# Fitting a minibinder to an APC4 WD40 domain

The binder covers a surface built mostly of β-strands, where exposed backbone edges flank a hydrophobic patch. That surface belongs to an anaphase-promoting complex subunit 4 WD40 domain-containing protein from Bilateria.

Target sequence: MTERFEKTAKMKLVDNVVKSFKVAKIFRQNTNKINCIDFSPDGMNIVSSSEDDQIVIYDCEKGCQVRTINSKKYGVELILFTHAKNTAIHSSTKIDDTIRYLSLHDNKYIRYFPGHTKKVVTLSMAPTDDLFLSGSMDKSLRLWDIRSPNCHGLMHLSGRPVAAFDPEGLIFAAGINSEVIKLKGM

Starting 69-residue binder: MDDDEIEIRIRQDGDKVRVSAYRGNELLAEITLPSDARLIKFHAVGNVLRLAAQSADTITLAAFRFSKS

Folding the sequences together gives this model.
Amino acid sequence: MTERFEKTAKMKLVDNVVKSFKVAKIFRQNTNKINCIDFSPDGMNIVSSSEDDQIVIYDCEKGCQVRTINSKKYGVELILFTHAKNTAIHSSTKIDDTIRYLSLHDNKYIRYFPGHTKKVVTLSMAPTDDLFLSGSMDKSLRLWDIRSPNCHGLMHLSGRPVAAFDPEGLIFAAGINSEVIKLKGM
Amino acid sequence: MDDDEIEIRIRQDGDKVRVSAYRGNELLAEITLPSDARLIKFHAVGNVLRLAAQSADTITLAAFRFSKS
């Protein structure tokens, strides 16, 4: 990676006393590049995806892996926890470009979200409801409801999409080739 | 603006990535990550802020714990 970045994030804490910065824990579970990581909504777990077609779940408190799921049939690149317990959506790298909804508890697919015809390059879960955004090299951005296999919204873009929800989930921003078009601010 | 706000700053520093927590201008804590660290994510619950970063085939997990008094 040759790019430099500087980033500031702000958060509020009720208490303002004595801090500790705990030792980093290093997980080396995969043999190939890790494609994506995400925290569970409660912050207690991490899910990861790798080029070896593995999905791995880690326990953040215990500092250990707790589950490995192989997606040899469909592959995996992008992966996010949903708001529902022990479930995730992920992009696929094999067979087609369908986004798939997976139960991490029993390794069964709950629903498929077909529509994209090229690699999905962005995936974002709405902060408060069961909607998610996907952007693909097919020059489209799709809005989905996780409870339905049908796309709720479709936007055609002229280039590589980047999209994210605002913190309240009222609007989203879509970018094209490193430019962001902000639709509505706070 | 509230003075008890914690800022997390992430910067490339030579061949390392530094993640620092500040209150105003006071450095509270800092860790270093490999220079190829990316997909840096945070999650805050209660008095714990967790950081996860991906490099090559590894995931680095760190936690910032802020005490109550």

Every structure and binding effect described here is computed, not measured. Mutations are always in the binder, and each variant is made from, and compared with, the running best.

## 1. F42D, L61M and F64M

What are these mutations likely to do to binding? Likely diminish it, so the starting design stays. In that design, Leu61 of strand 6 lies against target Phe27, Phe39 and Cys60, Phe64 meets target Phe21, and Phe42 grazes target Phe39. The variant cannot be placed reliably. Trading aromatic rings for a charge and a flexible chain may contribute.

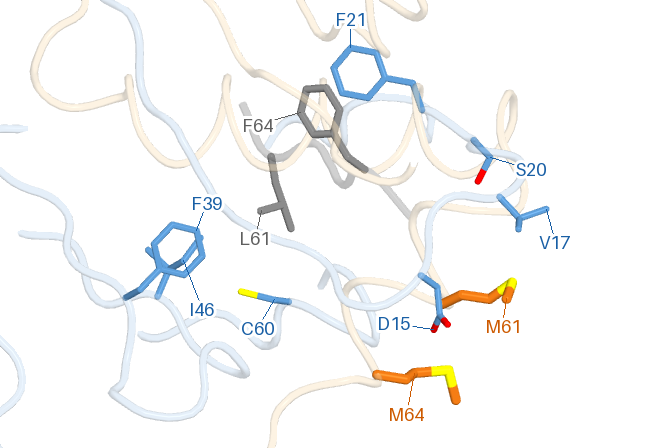
L61M and F64M, overlaid on the earlier pose near target Phe21, Phe39 and Cys60, with old side chains gray, new ones orange and target residues blue. Only one of the repeated predictions is pictured each time, with dashes for its possible hydrogen bonds; some don't hold up in repeat predictions, and the text doesn't count them.

## 2. R9M and F66Y

Is this variant a predicted improvement over the running best? No, it's on par, and is set aside. Phe66 rests on target Met11, Leu13 and Lys19, whereas neither Tyr66 nor Met9 keeps a lasting contact. The phenylalanine's packing seems dispensable here.

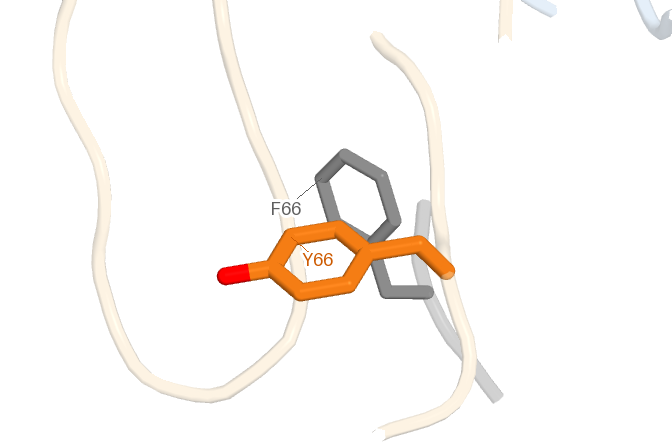
F66Y, with the old binder overlaid on the new pose and no target residue near enough to draw.

## 3. I10A and D57N

Does this variant gain or lose predicted affinity? It gains a great deal and becomes the running best. In strand 1, Ala10 keeps the backbone hydrogen bond to target Lys7 but drops isoleucine's packing. Asn57, like the aspartate before it, only brushes the target loop around Asn30. Binder Asp4 gains a backbone bond to target Leu13. Less bulk or less charge may help, but these contacts hardly explain so large a gain.

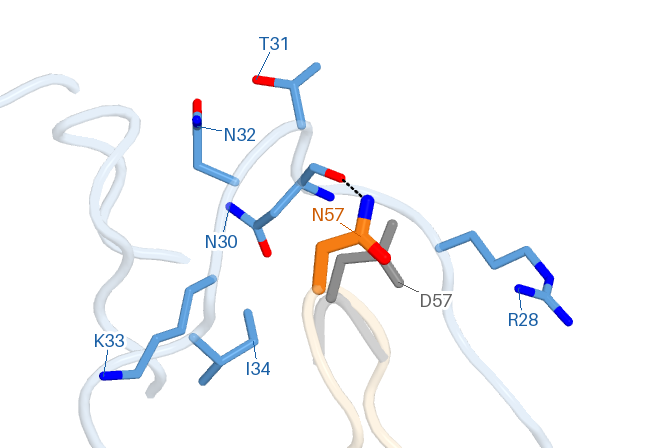
D57N beside target Asn30, Thr31 and Lys33.

## 4. S20T, A56K and I59V

Is the binder expected to become less sticky with these mutations? No, about equally sticky, and they are dropped. Val59 retains isoleucine's contacts with target Ile34 and Tyr58, suggesting that a smaller branched side chain suffices. Val59 and Lys56 add backbone bonds to target Phe27 and Ile34, respectively, while position 20 stays off the interface.

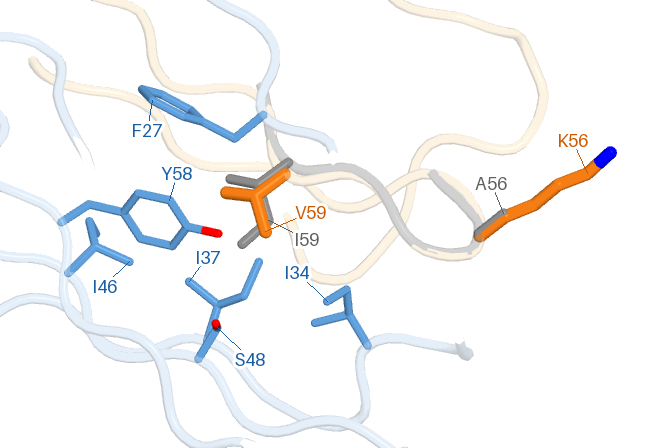
I59V and A56K near target Phe27, Ile34 and Tyr58.

## 5. I8M, E30D and A53F

After these mutations, does predicted binding go down? Yes, it goes down, and the running best stands. Met8 keeps its backbone bond to target Ala9, but its side chain leaves target Lys10 and Met11 for Phe21. Asp30 and Phe53 make only glancing contact. Isoleucine's branching may suit strand 1 better, though no mutation is tested alone.

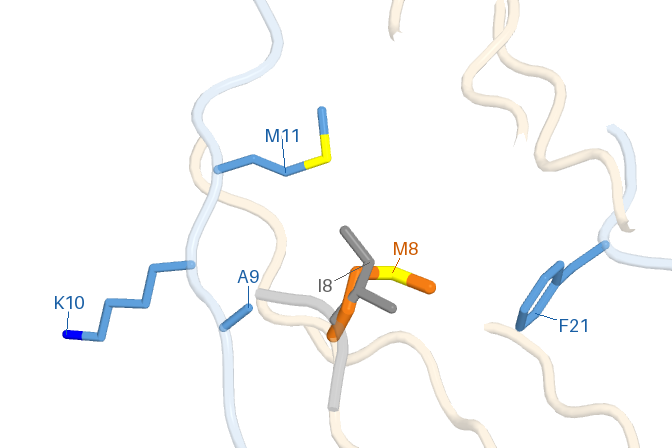
I8M among target Ala9, Lys10, Met11 and Phe21.

## 6. E5K and L61H

With this pair, is modelled binding tightened or loosened? Loosened, by the look of it, so neither is kept. Glu5 lies against target Lys10; Lys5 loses that contact, perhaps through repulsion. His61 gains backbone bonds to target Ala24 and Lys25, but trades leucine's contact with target Phe27 for Ala24, Phe39, Ile46 and Cys60. Those largely nonpolar surroundings may suit a polar ring poorly.

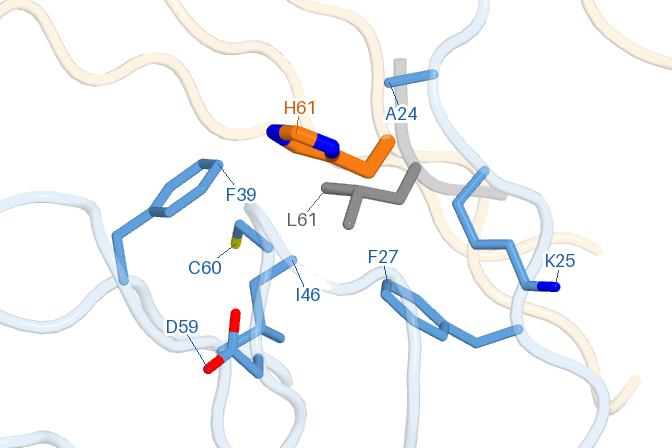
L61H near target Ala24, Phe27, Phe39 and Ile46.

## 7. E30Q, A44F and T58E

What are these mutations likely to do to binding? Likely nothing, and the running best remains. Phe44 extends alanine's contact with target Met11 to Lys12 and Leu13. Glu58 forms a salt bridge with target Arg28, which threonine merely leans on, and Gln30 stays clear of the target. Attractive new contacts need not bring a net gain.

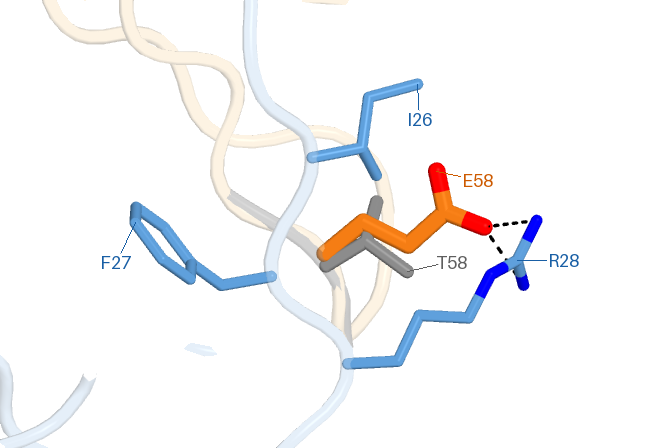
T58E beside target Ile26, Phe27 and Arg28.

## 8. R50L and F64W

Is this variant a predicted improvement over the running best? No, it's a step backward and is discarded. Arg50, in strand 5, lies along target Phe39 and Cys60 and forms a salt bridge with target Glu61. Leucine still reaches Phe39 but cannot pair with a charge, a plausible cost. Trp64 makes fuller contact with target Phe21 than phenylalanine does, though its own effect is unresolved.

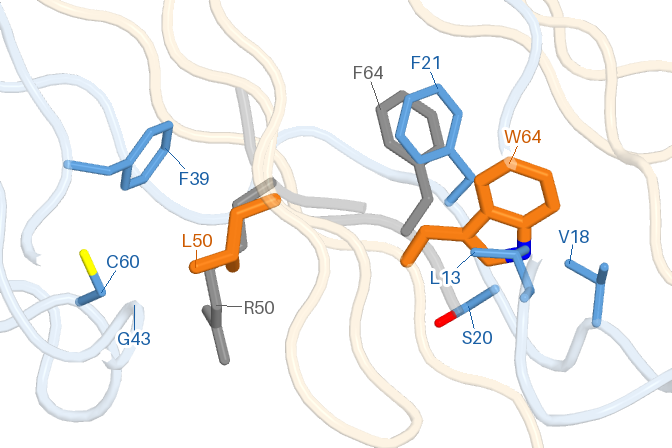
R50L and F64W near target Phe21, Phe39 and Cys60.

## 9. A44K and R65Y

Does this variant gain or lose predicted affinity? Neither, so it is not carried forward. Lys44 contacts target Met11 just as alanine does. Where Arg65 only skims the target, Tyr65 rests on target Lys22 and makes backbone bonds to Lys19 and Ser20. Binder Ile6 and Ile8 lose touch with target Met11, possibly offsetting this.

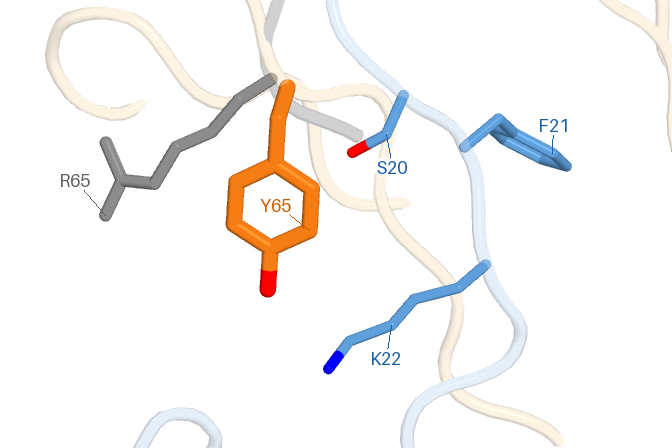
R65Y beside target Ser20, Phe21 and Lys22.

## 10. L39N, A44P and L51V

Is the binder expected to become less sticky with these mutations? No, it becomes stickier, and this is the new running best. Asn39 gives up leucine's packing on target Asn35, and Pro44 eases away from target Met11. Val51 settles against target Phe21, whereas leucine only grazes Phe39. Binder Val19 also reaches Phe21, and binder Leu28 meets target Val18. Better burial of this hydrophobic stretch may explain the gain, but the mutations share the credit.

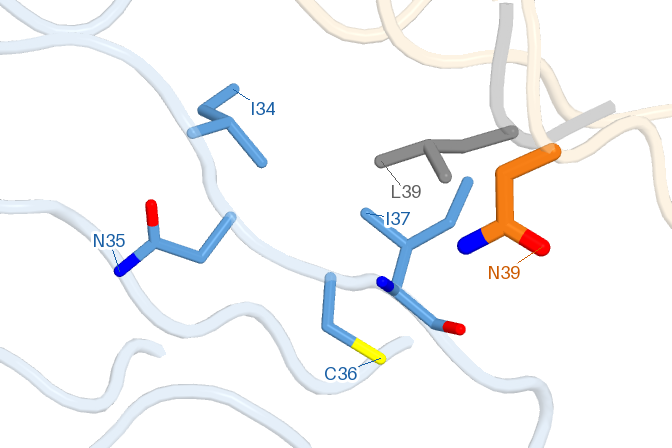
L39N near target Asn35, Cys36 and Ile37.

## 11. I31V and Q54A

After these mutations, does predicted binding go down? No, it stays level, and the running best is retained. Val31 preserves contact with target Phe21 and adds Lys22. Gln54 hydrogen-bonds to the backbone of target Ile34, Asn35 and Ile37, while alanine only touches Ile34. Those bonds seem replaceable, perhaps because binder Asn39 now packs against target Cys36 and Ile37.

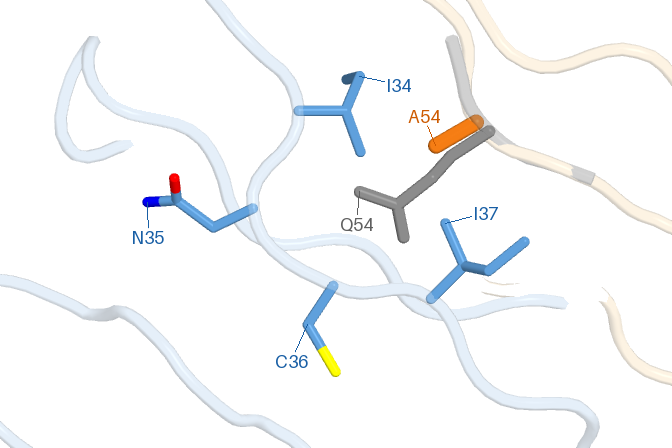
Q54A beside target Ile34, Asn35, Cys36 and Ile37.

## 12. R11I and T60L

With this pair, is modelled binding tightened or loosened? Loosened, it appears, so both are dropped. Ile11 presses on target Glu6, which arginine only brushes. Leu60, in strand 6, contacts target Ile26 instead of threonine's partner, Val23. Binder Val19 and Leu28 lose their hold on target Phe21 and Val18, suggesting that the fit shifts unfavorably.

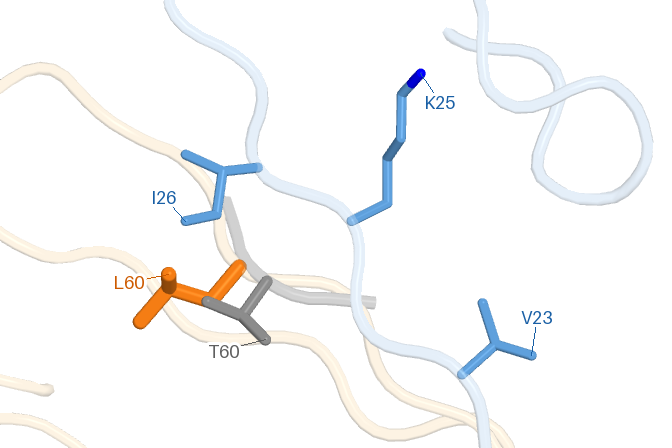
T60L near target Val23, Lys25 and Ile26.

## 13. M1D, G14Y and I40W

What are these mutations likely to do to binding? Likely diminish it, leaving the running best in place. Asp1 and Tyr14, both in loops, make only faint contact. Ile40 packs against target Phe5 and hydrogen-bonds through the backbone with target Lys7. Trp40 loses both interactions, and binder Phe42 also leaves Lys7. Tryptophan may be too bulky here.

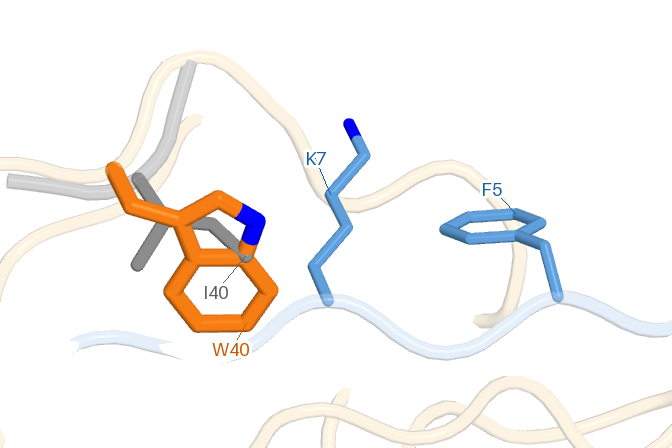
I40W beside target Phe5 and Lys7.

## 14. N39E and A52V

Is this variant a predicted improvement over the running best? No, it's a large step backward and is discarded. Glu39, like asparagine, scarcely reaches the target. Ala52 sits on target Phe39, and valine additionally meets target Ile37 and Ile46, while binder Val19 loses target Phe21. Crowding in this patch could be responsible, as could the new charge.

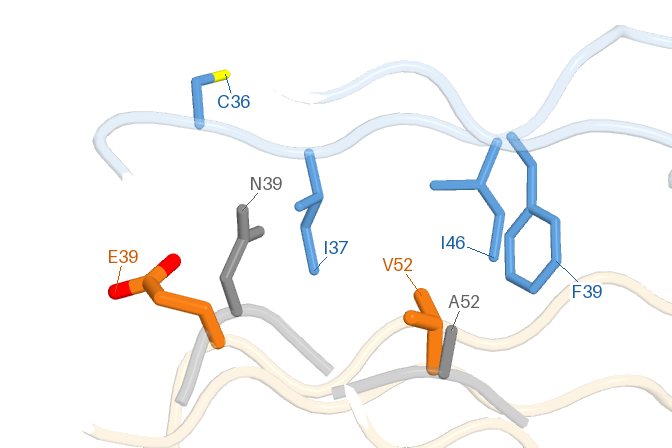
A52V and N39E near target Ile37, Phe39 and Ile46.

## 15. R11W, H43L and F66S

Does this variant gain or lose predicted affinity? Neither, and it is set aside. Trp11 stays as peripheral as arginine. Leu43 keeps contact with target Phe39 and Gly43 but lacks histidine's hydrogen bonds to the backbone of target Ser40 and Pro41. Ser66 retains target Leu13 while losing Val17 and Val18. These positions appear tolerant.

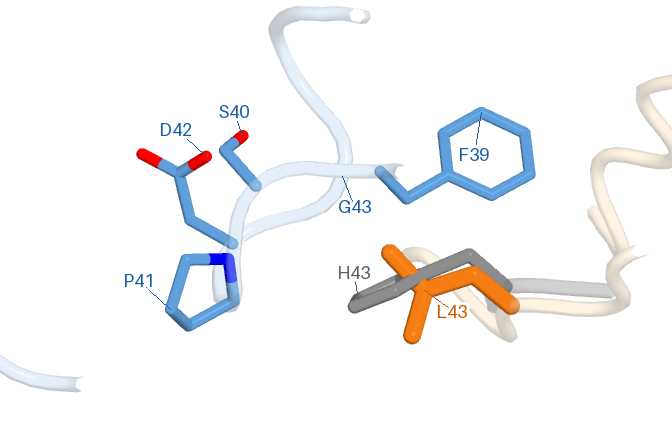
H43L beside target Phe39, Ser40, Pro41 and Gly43.

## What this target wants

The best design is variant 10, carrying I10A, D57N, L39N, A44P and L51V. It has a confidently modelled interface and is predicted to bind far better than the start.

Final sequence: MDDDEIEIRARQDGDKVRVSAYRGNELLAEITLPSDARNIKFHPVGNVLRVAAQSANTITLAAFRFSKS

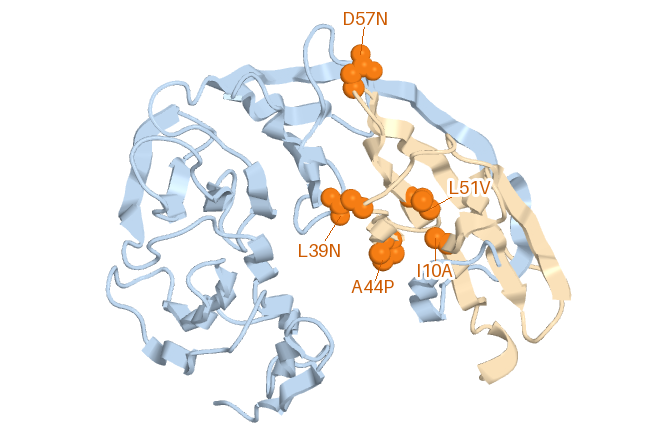
The final complex, with the target pale blue, the binder pale orange and side chains changed from the start as orange spheres.

The predictions favor a binder that pairs with the target's exposed backbone on both sides: strand 1 along target Lys7 to Met11, and strand 6 along target Val17 to Phe27. Between them, they favor modest hydrophobic side chains. Binder Val19, Ile31, Val51 and Phe64 surround target Phe21, Ala52 and Leu61 cover target Phe39, and Ile40 meets target Phe5. Isoleucine or valine serves at binder position 59. Complementary charge also appears useful, especially binder Arg50 facing target Glu61.

The favored design has a small residue at binder position 10 and neutral asparagines at 39 and 57, while positions 43, 44, 54 and 66 seem forgiving. Because mutations come in groups, each preference is an inference. With that caveat, the predictions argue against extra bulk at 40, 52 or 60, replacing Ile8, Arg50, Leu61 or Phe64, and placing lysine at 5 or glutamate at 39.